User: A glutamate on a helix of my target, a bacterial HigA-family antidote protein, meets both chains of an antibody Fv.

Target: MVKNGMRPVHPGEILLEEFMKASAPPINANTLAKALEVPANRITAIIKGQRGITGDTAVRLAAFFNTTAEFWMNLQNAYDLCLAQRALPEKIRKHIEEKRGLLVSA

Starting Fv: VH: EVQLVQSGAEVKKPGSSVKVSCKASGYTSDLRYLSWVRQAPGQGLEWMGEIDLEDGDTYYAQKFQGRVTITADESTSTAYMELSSLRSEDTAVYYCARQKSLFSALYYWGQGTLVTVSS VL: NFMLTQPHSVSESPGKTVTISCTRSSGDIRDFRVQWYQQRPGSAPTTVIYRNTNRPSGVPDRFSGSIDSSSNSASLTISGLKTEDEADYYCQSYDLPFSPVVFGGGTKLTVL

Predicted starting complex, target first:
């Protein structure tokens, strides 16, 4: 998913920088939470990178910002995969690949 | 007032490298990303890559992967683009541009640097 | 990868209105905000529209941007066309996971 060594980009960064701050006027977390009918701490945790985007949050964001819900879920998926791929030690990846050669036929 | 001032025009031979600089002045604290964009004579704009100036991470267009290196020196407010293994089709004007966030518009542009590759 | 397709050229008379299209080949136009740049000959590009519809300070309100979900396209509209508007115009957008800057092919606007 990440092609060029780009850091994992949390969906909360995209929400904050590309949607909330970019609005005219800018939308803060409390205003967004009220508009989405969710607790304010859900939005603040997401934009701080402490909480991921679930399907419930995705459909609410899609309705408010006029995106697809899939857009938000795809951001979360890309982040999760990027983080997991970077966390997997090369030594373990190679061991797993060896087991494929031993146990799984082409 | 944000200004991006680039190094001067260069004439290079095929197979060599070029390194173009881009010095920022003015208030740039909210301009986290810097991109390099080129334009061959009579052609359109082509994005080459970008650097996140806060953490130094780079992302390159697939076409330029392996040939382009983007760096930055925070102490001089200067970014650099180095393109190696030059060919005649690399003749272009090279622009730097700054943006606030990963996907935001390229708000401030340098004046451009003509790089001519000829024997 | 995706493409942004623009007409190669458009022309119109002073005082009239012109619309330049930018069609996205894949992904929903609602998800991937569109920027527009004007480039006069010999000059660097300048931003005339960002985030589909917004004008930077100093850009006249006769420049407007829009998107259309049904055709999966964005449009730059210039009303009250002036000879100084003669330039190349580029749309730009992004894709996931990491295609942060992709330009359309550009449109040469001629003011007759």
């Amino acid at each position: 998913m990440v092609k060029n060594g780009m850091r994992p980009v949390h969906p909360g960064e995209i929400l904050l920088e590309e949607f909330m701050k970019a609005s005219a006027p800018p939308i803060n977390a409390n205003t967004l939470a009220k508009a989405l009918e969710v607790p304010a701490n859900r939005i603040t945790a997401i934009i701080k990178g402490q909480r991921g985007i679930t399907g419930d949050t995705a459909v609410r964001l899609a309705a408010f910002f006029n995106t697809t819900a899939e857009f938000w879920m795809n951001l979360q998926n890309a982040y999760d995969l990027c983080l997991a791929q970077r966390a997997l030690p090369e030594k373990i990846r190679k061991h797993i690949e060896e087991k494929r050669g031993l146990l799984v036929s082409a | 007032e944000v200004q991006l001032v680039q190094s001067g025009a260069e004439v290079k031979k095929p197979g060599s490298s070029v390194k173009v600089s881009c010095k920022a002045s003015g208030y740039t604290s909210d301009l986290r990303y810097l991109s390099w964009v080129r334009q061959a004579p009579g052609q359109g704009l082509e994005w080459m890559g970008e650097i996140d100036l806060e953490d130094g991470d780079t992302y390159y267009a697939q076409k330029f992967q392996g040939r382009v290196t983007i760096t930055a020196d925070e102490s001089t407010s200067t970014a650099y683009m180095e393109l190696s293994s030059l060919r005649s089709e690399d003749t272009a004007v090279y622009y730097c541009a700054r943006q606030k966030s990963l996907f935001s518009a390229l708000y401030y542009w340098g004046q451009g640097t003509l790089v001519t590759v000829s024997s | 990868n995706f493409m942004l397709t623009q007409p190669h050229s458009v022309s119109e008379s002073p005082g009239k209105t012109v619309t330049i299209s930018c069609t996205r080949s894949s992904g929903d136009i609602r998800d991937f905000r569109v920027q527009w740049y004007q480039q006069r000959p010999g000059s660097a590009p300048t931003t005339v529209i960002y985030r589909n519809t917004n004008r930077p300070s100093g850009v006249p309100d006769r420049f407007s941007g829009s998107i259309d979900s049904s055709s999966n396209s964005a449009s730059l509209t210039i009303s009250g066309l002036k000879t100084e508007d003669e330039a190349d115009y580029y749309c730009q957008s992004y894709d996931l996971p990491f295609s942060p800057v992709v330009f359309g092919g550009g449109t040469k606007l001629t003011v007759l």

What surrounds it?

Expert: That is E18, held by H:S101, L:R33 and the backbone of heavy CDR3. Elsewhere, R7 pairs with H:D52 and H:D55, while light CDR1 covers T68 and F71. H: and L: mark the binder's heavy and light chains, target residues have no prefix, and numbering is sequential along each chain. All structures and outcomes here are computed, not measured.

User: Is binding lower or higher after L:F32V + L:R51I?

Expert: Lower, by prediction. In CDR1, L:F32 rests against F71, a contact the shorter valine loses, while isoleucine in CDR2 still meets A22. Backbone hydrogen bonds from H:L102 and H:F103 to E18 also disappear. The missing ring is a plausible cause, though neither swap is isolated. The start remains the reference, the best design so far.

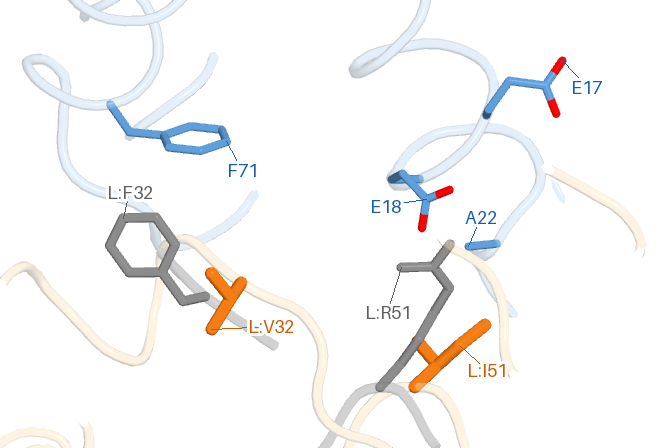
L:F32V + L:R51I near E17, E18, A22 and F71, with old side chains gray, new ones orange and target residues blue. Only one of the repeated predictions is pictured each time, with dashes for its possible hydrogen bonds; the text goes by what most predictions agree on, which may be fewer bonds.

User: Would you expect L:D95Q to loosen the hold?

Expert: No, the predicted hold is about the same. Neither side chain at this CDR3 position steadily touches the target. A backbone hydrogen bond appears between H:T58 and G5 without evident benefit, and the reference stays.

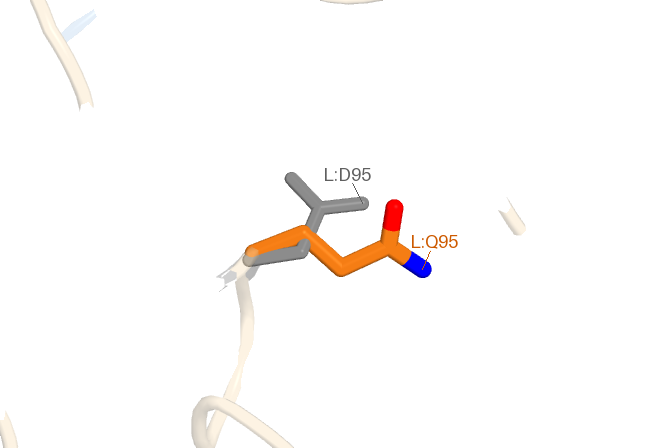
L:D95Q, with no target residue close enough to draw.

User: Could L:S99A give a tighter hold?

Expert: No, the modelled hold stays similar. Neither serine nor alanine makes a lasting contact from this CDR3 position, so the hydroxyl seems dispensable. The swap is not kept.

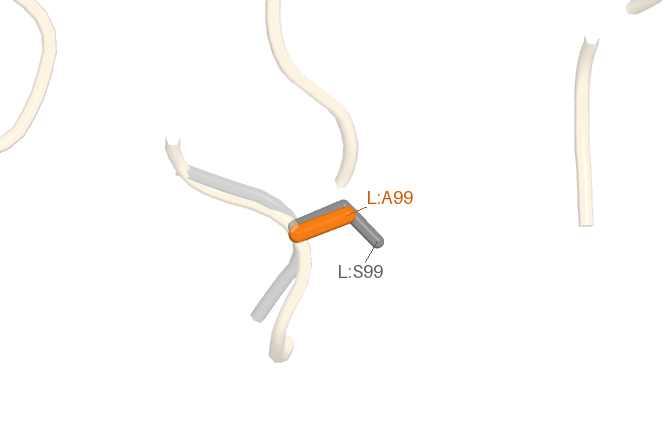
L:S99A, with no target residue within drawing range.

User: Characterise the outcome of L:R30Y + L:D31E.

Expert: Severely impaired binding is predicted, and the mutant is dropped. In the reference's CDR1, L:R30 lies against N66, while L:D31 hydrogen-bonds to the side chain and backbone of T68 and touches F71. The mutant cannot be placed reliably. Glutamate keeps the charge but may be too long, although the tyrosine could also be responsible.

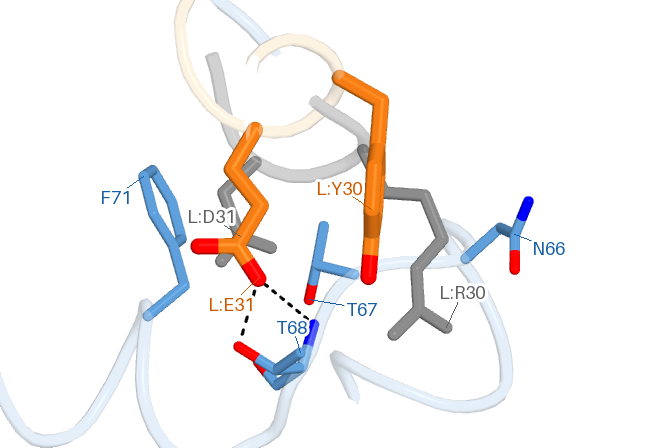
L:R30Y + L:D31E near N66, T67, T68 and F71.

User: Does binding fall or rise with H:D30T + L:S99P?

Expert: It is predicted to rise, and this mutant becomes the reference. Neither position, in heavy CDR1 and light CDR3, has a steady target contact before or after, so contacts don't explain the gain. Proline might stiffen its loop, but the credit cannot be divided.

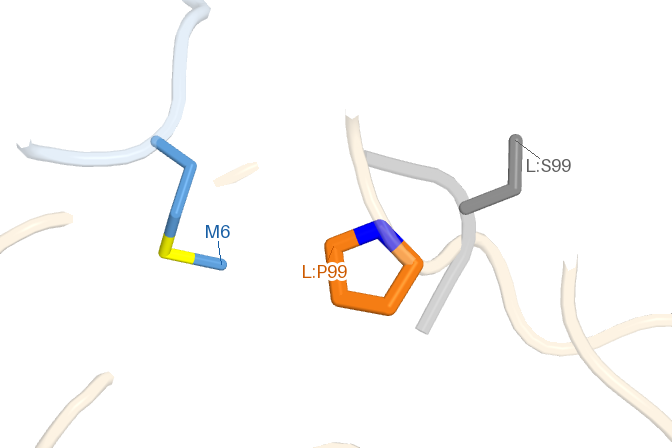
L:S99P beside M6.

User: Should L:D31Y loosen the hold?

Expert: Yes, the computed hold loosens greatly, so the reference stands. Where aspartate bonded to T68, tyrosine leaves no dependable binding arrangement. A bulky ring probably fits poorly where a small acid meets the target's backbone.

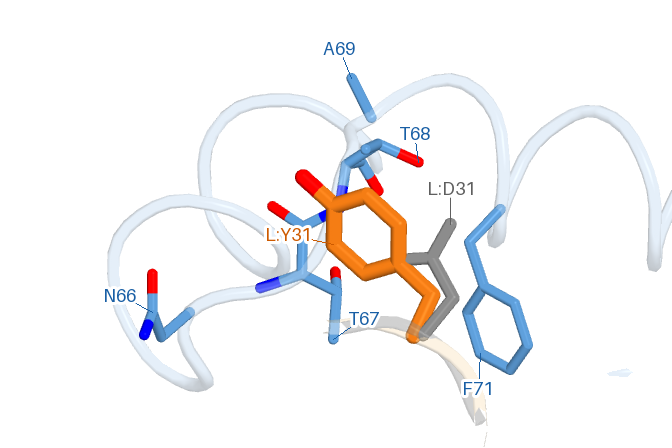
L:D31Y laid onto the reference pose, near N66, T67, T68, A69 and F71.

User: Could H:D52R + L:D31R tighten it?

Expert: No, a far looser hold is predicted, and neither swap is kept. The mutant has no trustworthy pose. Replacing H:D52 in CDR2 would turn a salt bridge with R7 into a meeting of positive charges, while L:D31R replaces T68's partner with a long cation. Either could do the damage.

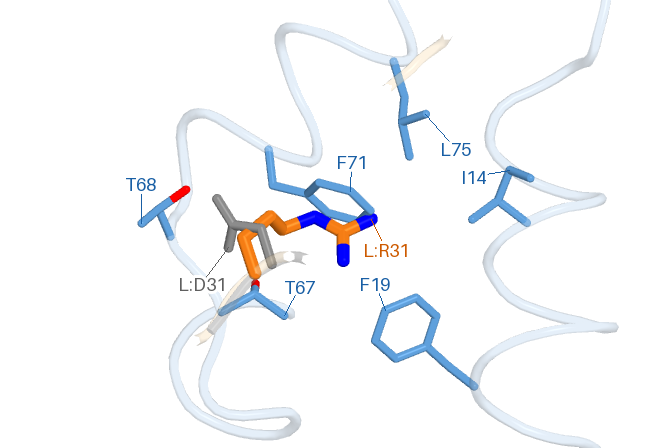
L:D31R laid onto the reference pose, near I14, F19, T67, T68, F71 and L75.

User: How would you characterise H:F103Y + L:D31I?

Expert: Greatly impaired binding is expected, leaving the reference in place. H:F103 in CDR3 normally lies against I14 and E18, but this mutant's placement is uncertain. Isoleucine's side chain cannot hydrogen-bond to T68, which may account for the loss. The tyrosine's added hydroxyl cannot be judged separately.

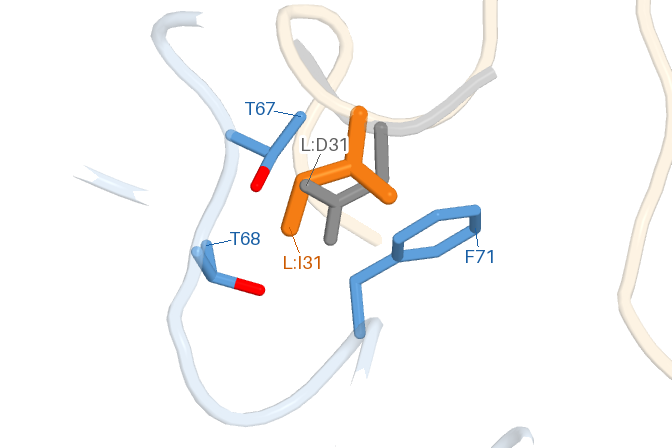
L:D31I laid onto the reference pose, near T67, T68 and F71.

User: Is binding lower or higher after H:D55E?

Expert: Neither; it is predicted to be essentially the same. This CDR2 residue trades its salt bridge with R7 for simple packing, and H:D57 also comes against R7. That bridge looks expendable, perhaps because H:D52 supplies another. The reference stays.

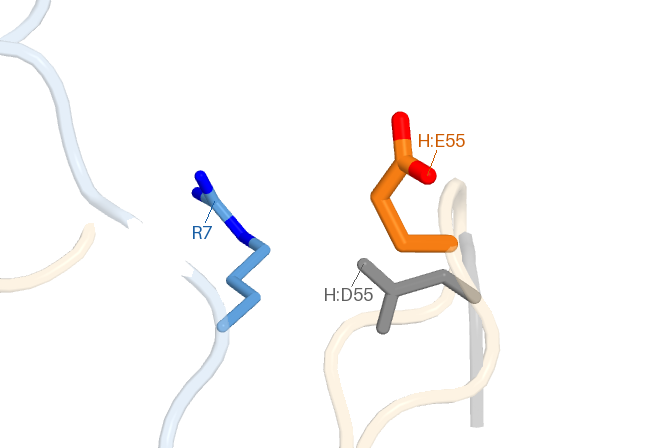
H:D55E beside R7.

User: Would you expect H:F103M to loosen the hold?

Expert: No, it tightens the predicted hold and becomes the new reference. Methionine keeps the packing and backbone hydrogen bond with E18, but touches F71 instead of I14. Meanwhile L:F98 reaches I14, L:L96 shifts from F71 to N74, and H:Y60 meets V2. A flexible hydrophobic chain may settle between these helices more easily than a rigid ring.

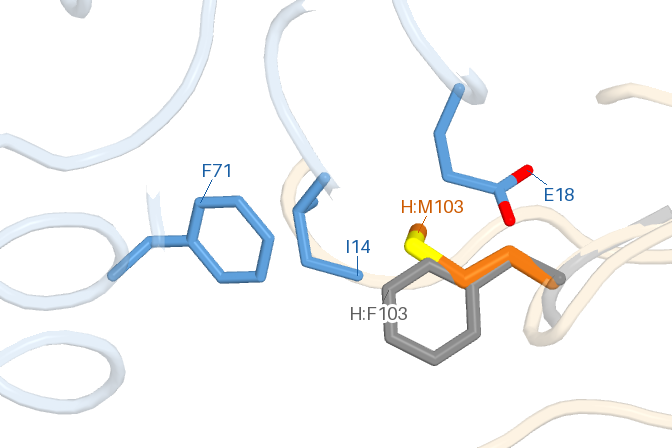
H:F103M among I14, E18 and F71.

User: Could L:D31S give a tighter hold?

Expert: No, the modelled hold is much looser, so aspartate stays. Serine preserves the hydrogen bonds to T68 and the contact with F71, but no longer nestles against T68. Farther away, H:Y60 loses V2 and N4 and L:F98 loses M6, although H:R32 gains a salt bridge with E13 and L:P97 meets M6. Hydrogen bonding alone seems insufficient here; aspartate's shape and charge may both matter.

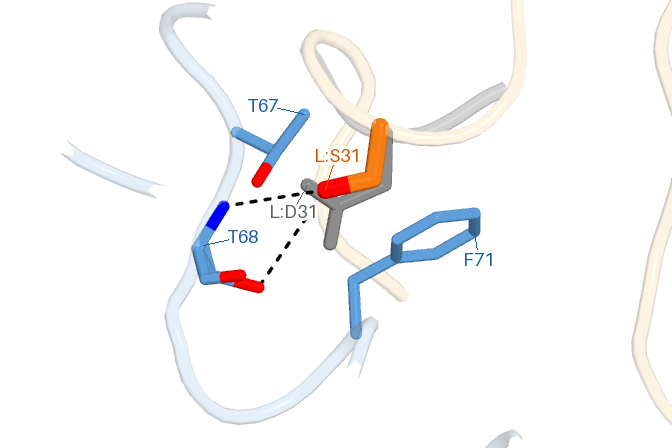
L:D31S near T67, T68 and F71.

User: Characterise the outcome of H:Y33L + L:F98Y.

Expert: Impaired binding is predicted, and the pair is dropped. Leucine in heavy CDR1 loses tyrosine's hydrogen bond to R7 and only grazes M6. In light CDR3, the new tyrosine keeps M6 but loses I14 and L75, perhaps because its hydroxyl suits that greasy patch poorly. L:F32 also leaves F71, and new heavy CDR2 contacts with G5 and M6 apparently don't compensate. Either swap could be responsible.

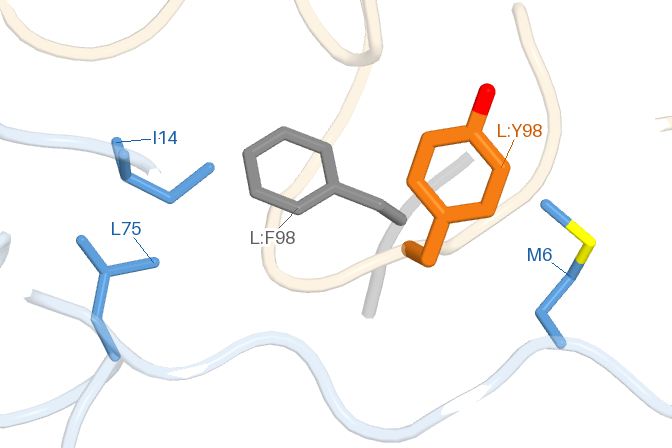
L:F98Y near M6, I14 and L75.

User: Is binding weaker or stronger with H:D55Y + L:P100V?

Expert: Neither; computed binding is about level, and the reference stays. H:D55 by now only brushes R7, whereas tyrosine lies against it. Neither L:P100 nor its replacement in CDR3 makes steady contact. Gains elsewhere, including a salt bridge from H:R32 to E13, may offset losses such as the H:Y33 hydrogen bond to R7.

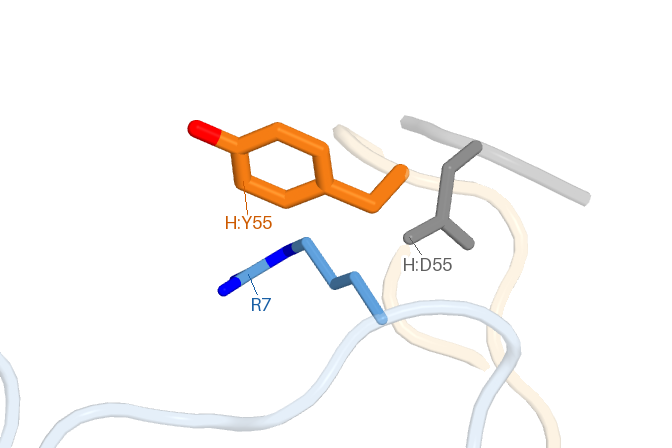
H:D55Y beside R7.

User: Would H:L102I + L:F32V loosen the hold?

Expert: Yes, it loosens in the prediction, so neither is kept. Isoleucine in heavy CDR3 preserves the V9 contact and backbone bond to E18, while valine again loses F71. H:M103 also leaves F71, and L:R33 loses its bond to E18's backbone, though H:D55 regains its salt bridge. Both mutants carrying L:F32V fare worse, which implicates the ring without proving it.

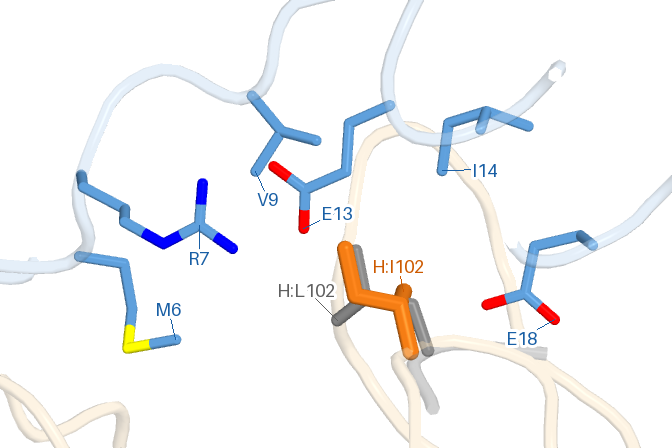
H:L102I near M6, R7, V9, E13, I14 and E18.

User: Could H:T58E + H:S101T tighten the hold?

Expert: No, the expected hold stays similar, and the reference is unchanged. H:T58 in CDR2 just skims K3, and glutamate merely skims K3, N4 and G5. In CDR3, threonine retains a hydroxyl and the hydrogen bond to E18.

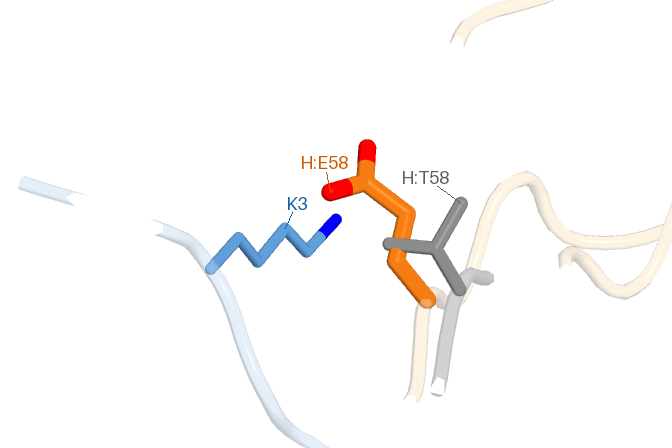
H:T58E beside K3.

User: Which design comes out best?

Expert: The one carrying H:D30T + H:F103M + L:S99P. It is predicted to bind better than the start, with moderate confidence in its interface.

Final Fv: VH: EVQLVQSGAEVKKPGSSVKVSCKASGYTSTLRYLSWVRQAPGQGLEWMGEIDLEDGDTYYAQKFQGRVTITADESTSTAYMELSSLRSEDTAVYYCARQKSLMSALYYWGQGTLVTVSS VL: NFMLTQPHSVSESPGKTVTISCTRSSGDIRDFRVQWYQQRPGSAPTTVIYRNTNRPSGVPDRFSGSIDSSSNSASLTISGLKTEDEADYYCQSYDLPFPPVVFGGGTKLTVL

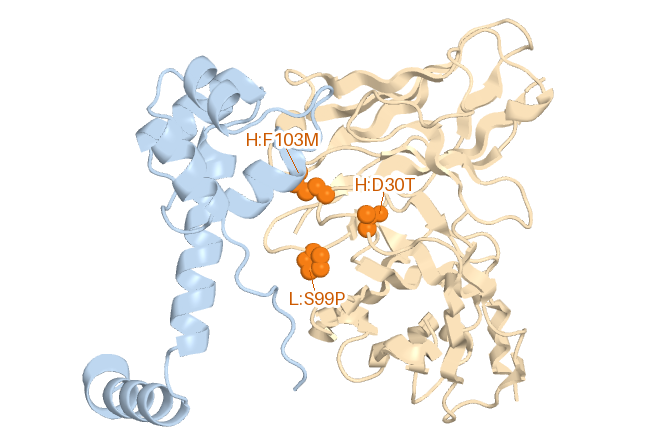
The whole final complex, with the target pale blue, the binder pale orange and side chains that differ from the start as orange spheres.

User: What does this target want from a binder?

Expert: Most clearly, the predictions favor aspartate at L:D31 against T68. Even serine fares far worse, as does every mutant with a bulkier residue there.

They also favor hydrophobic cover over M6, I14, F71 and L75: methionine over phenylalanine at H:M103 and, judging from paired swaps, phenylalanines at L:F32 and L:F98. The best design holds E18 through H:S101, L:R33 and the heavy CDR3 backbone, and R7 through the acid H:D52 and the hydrogen-bonding H:Y33. H:T30 and L:P99 help as a pair, while H:D55 and L:D95 tolerate the swaps tried.

The predictions argue against replacing L:D31 and, less certainly, against shrinking L:F32, making L:F98 more polar, or putting a positive charge at H:D52 opposite R7.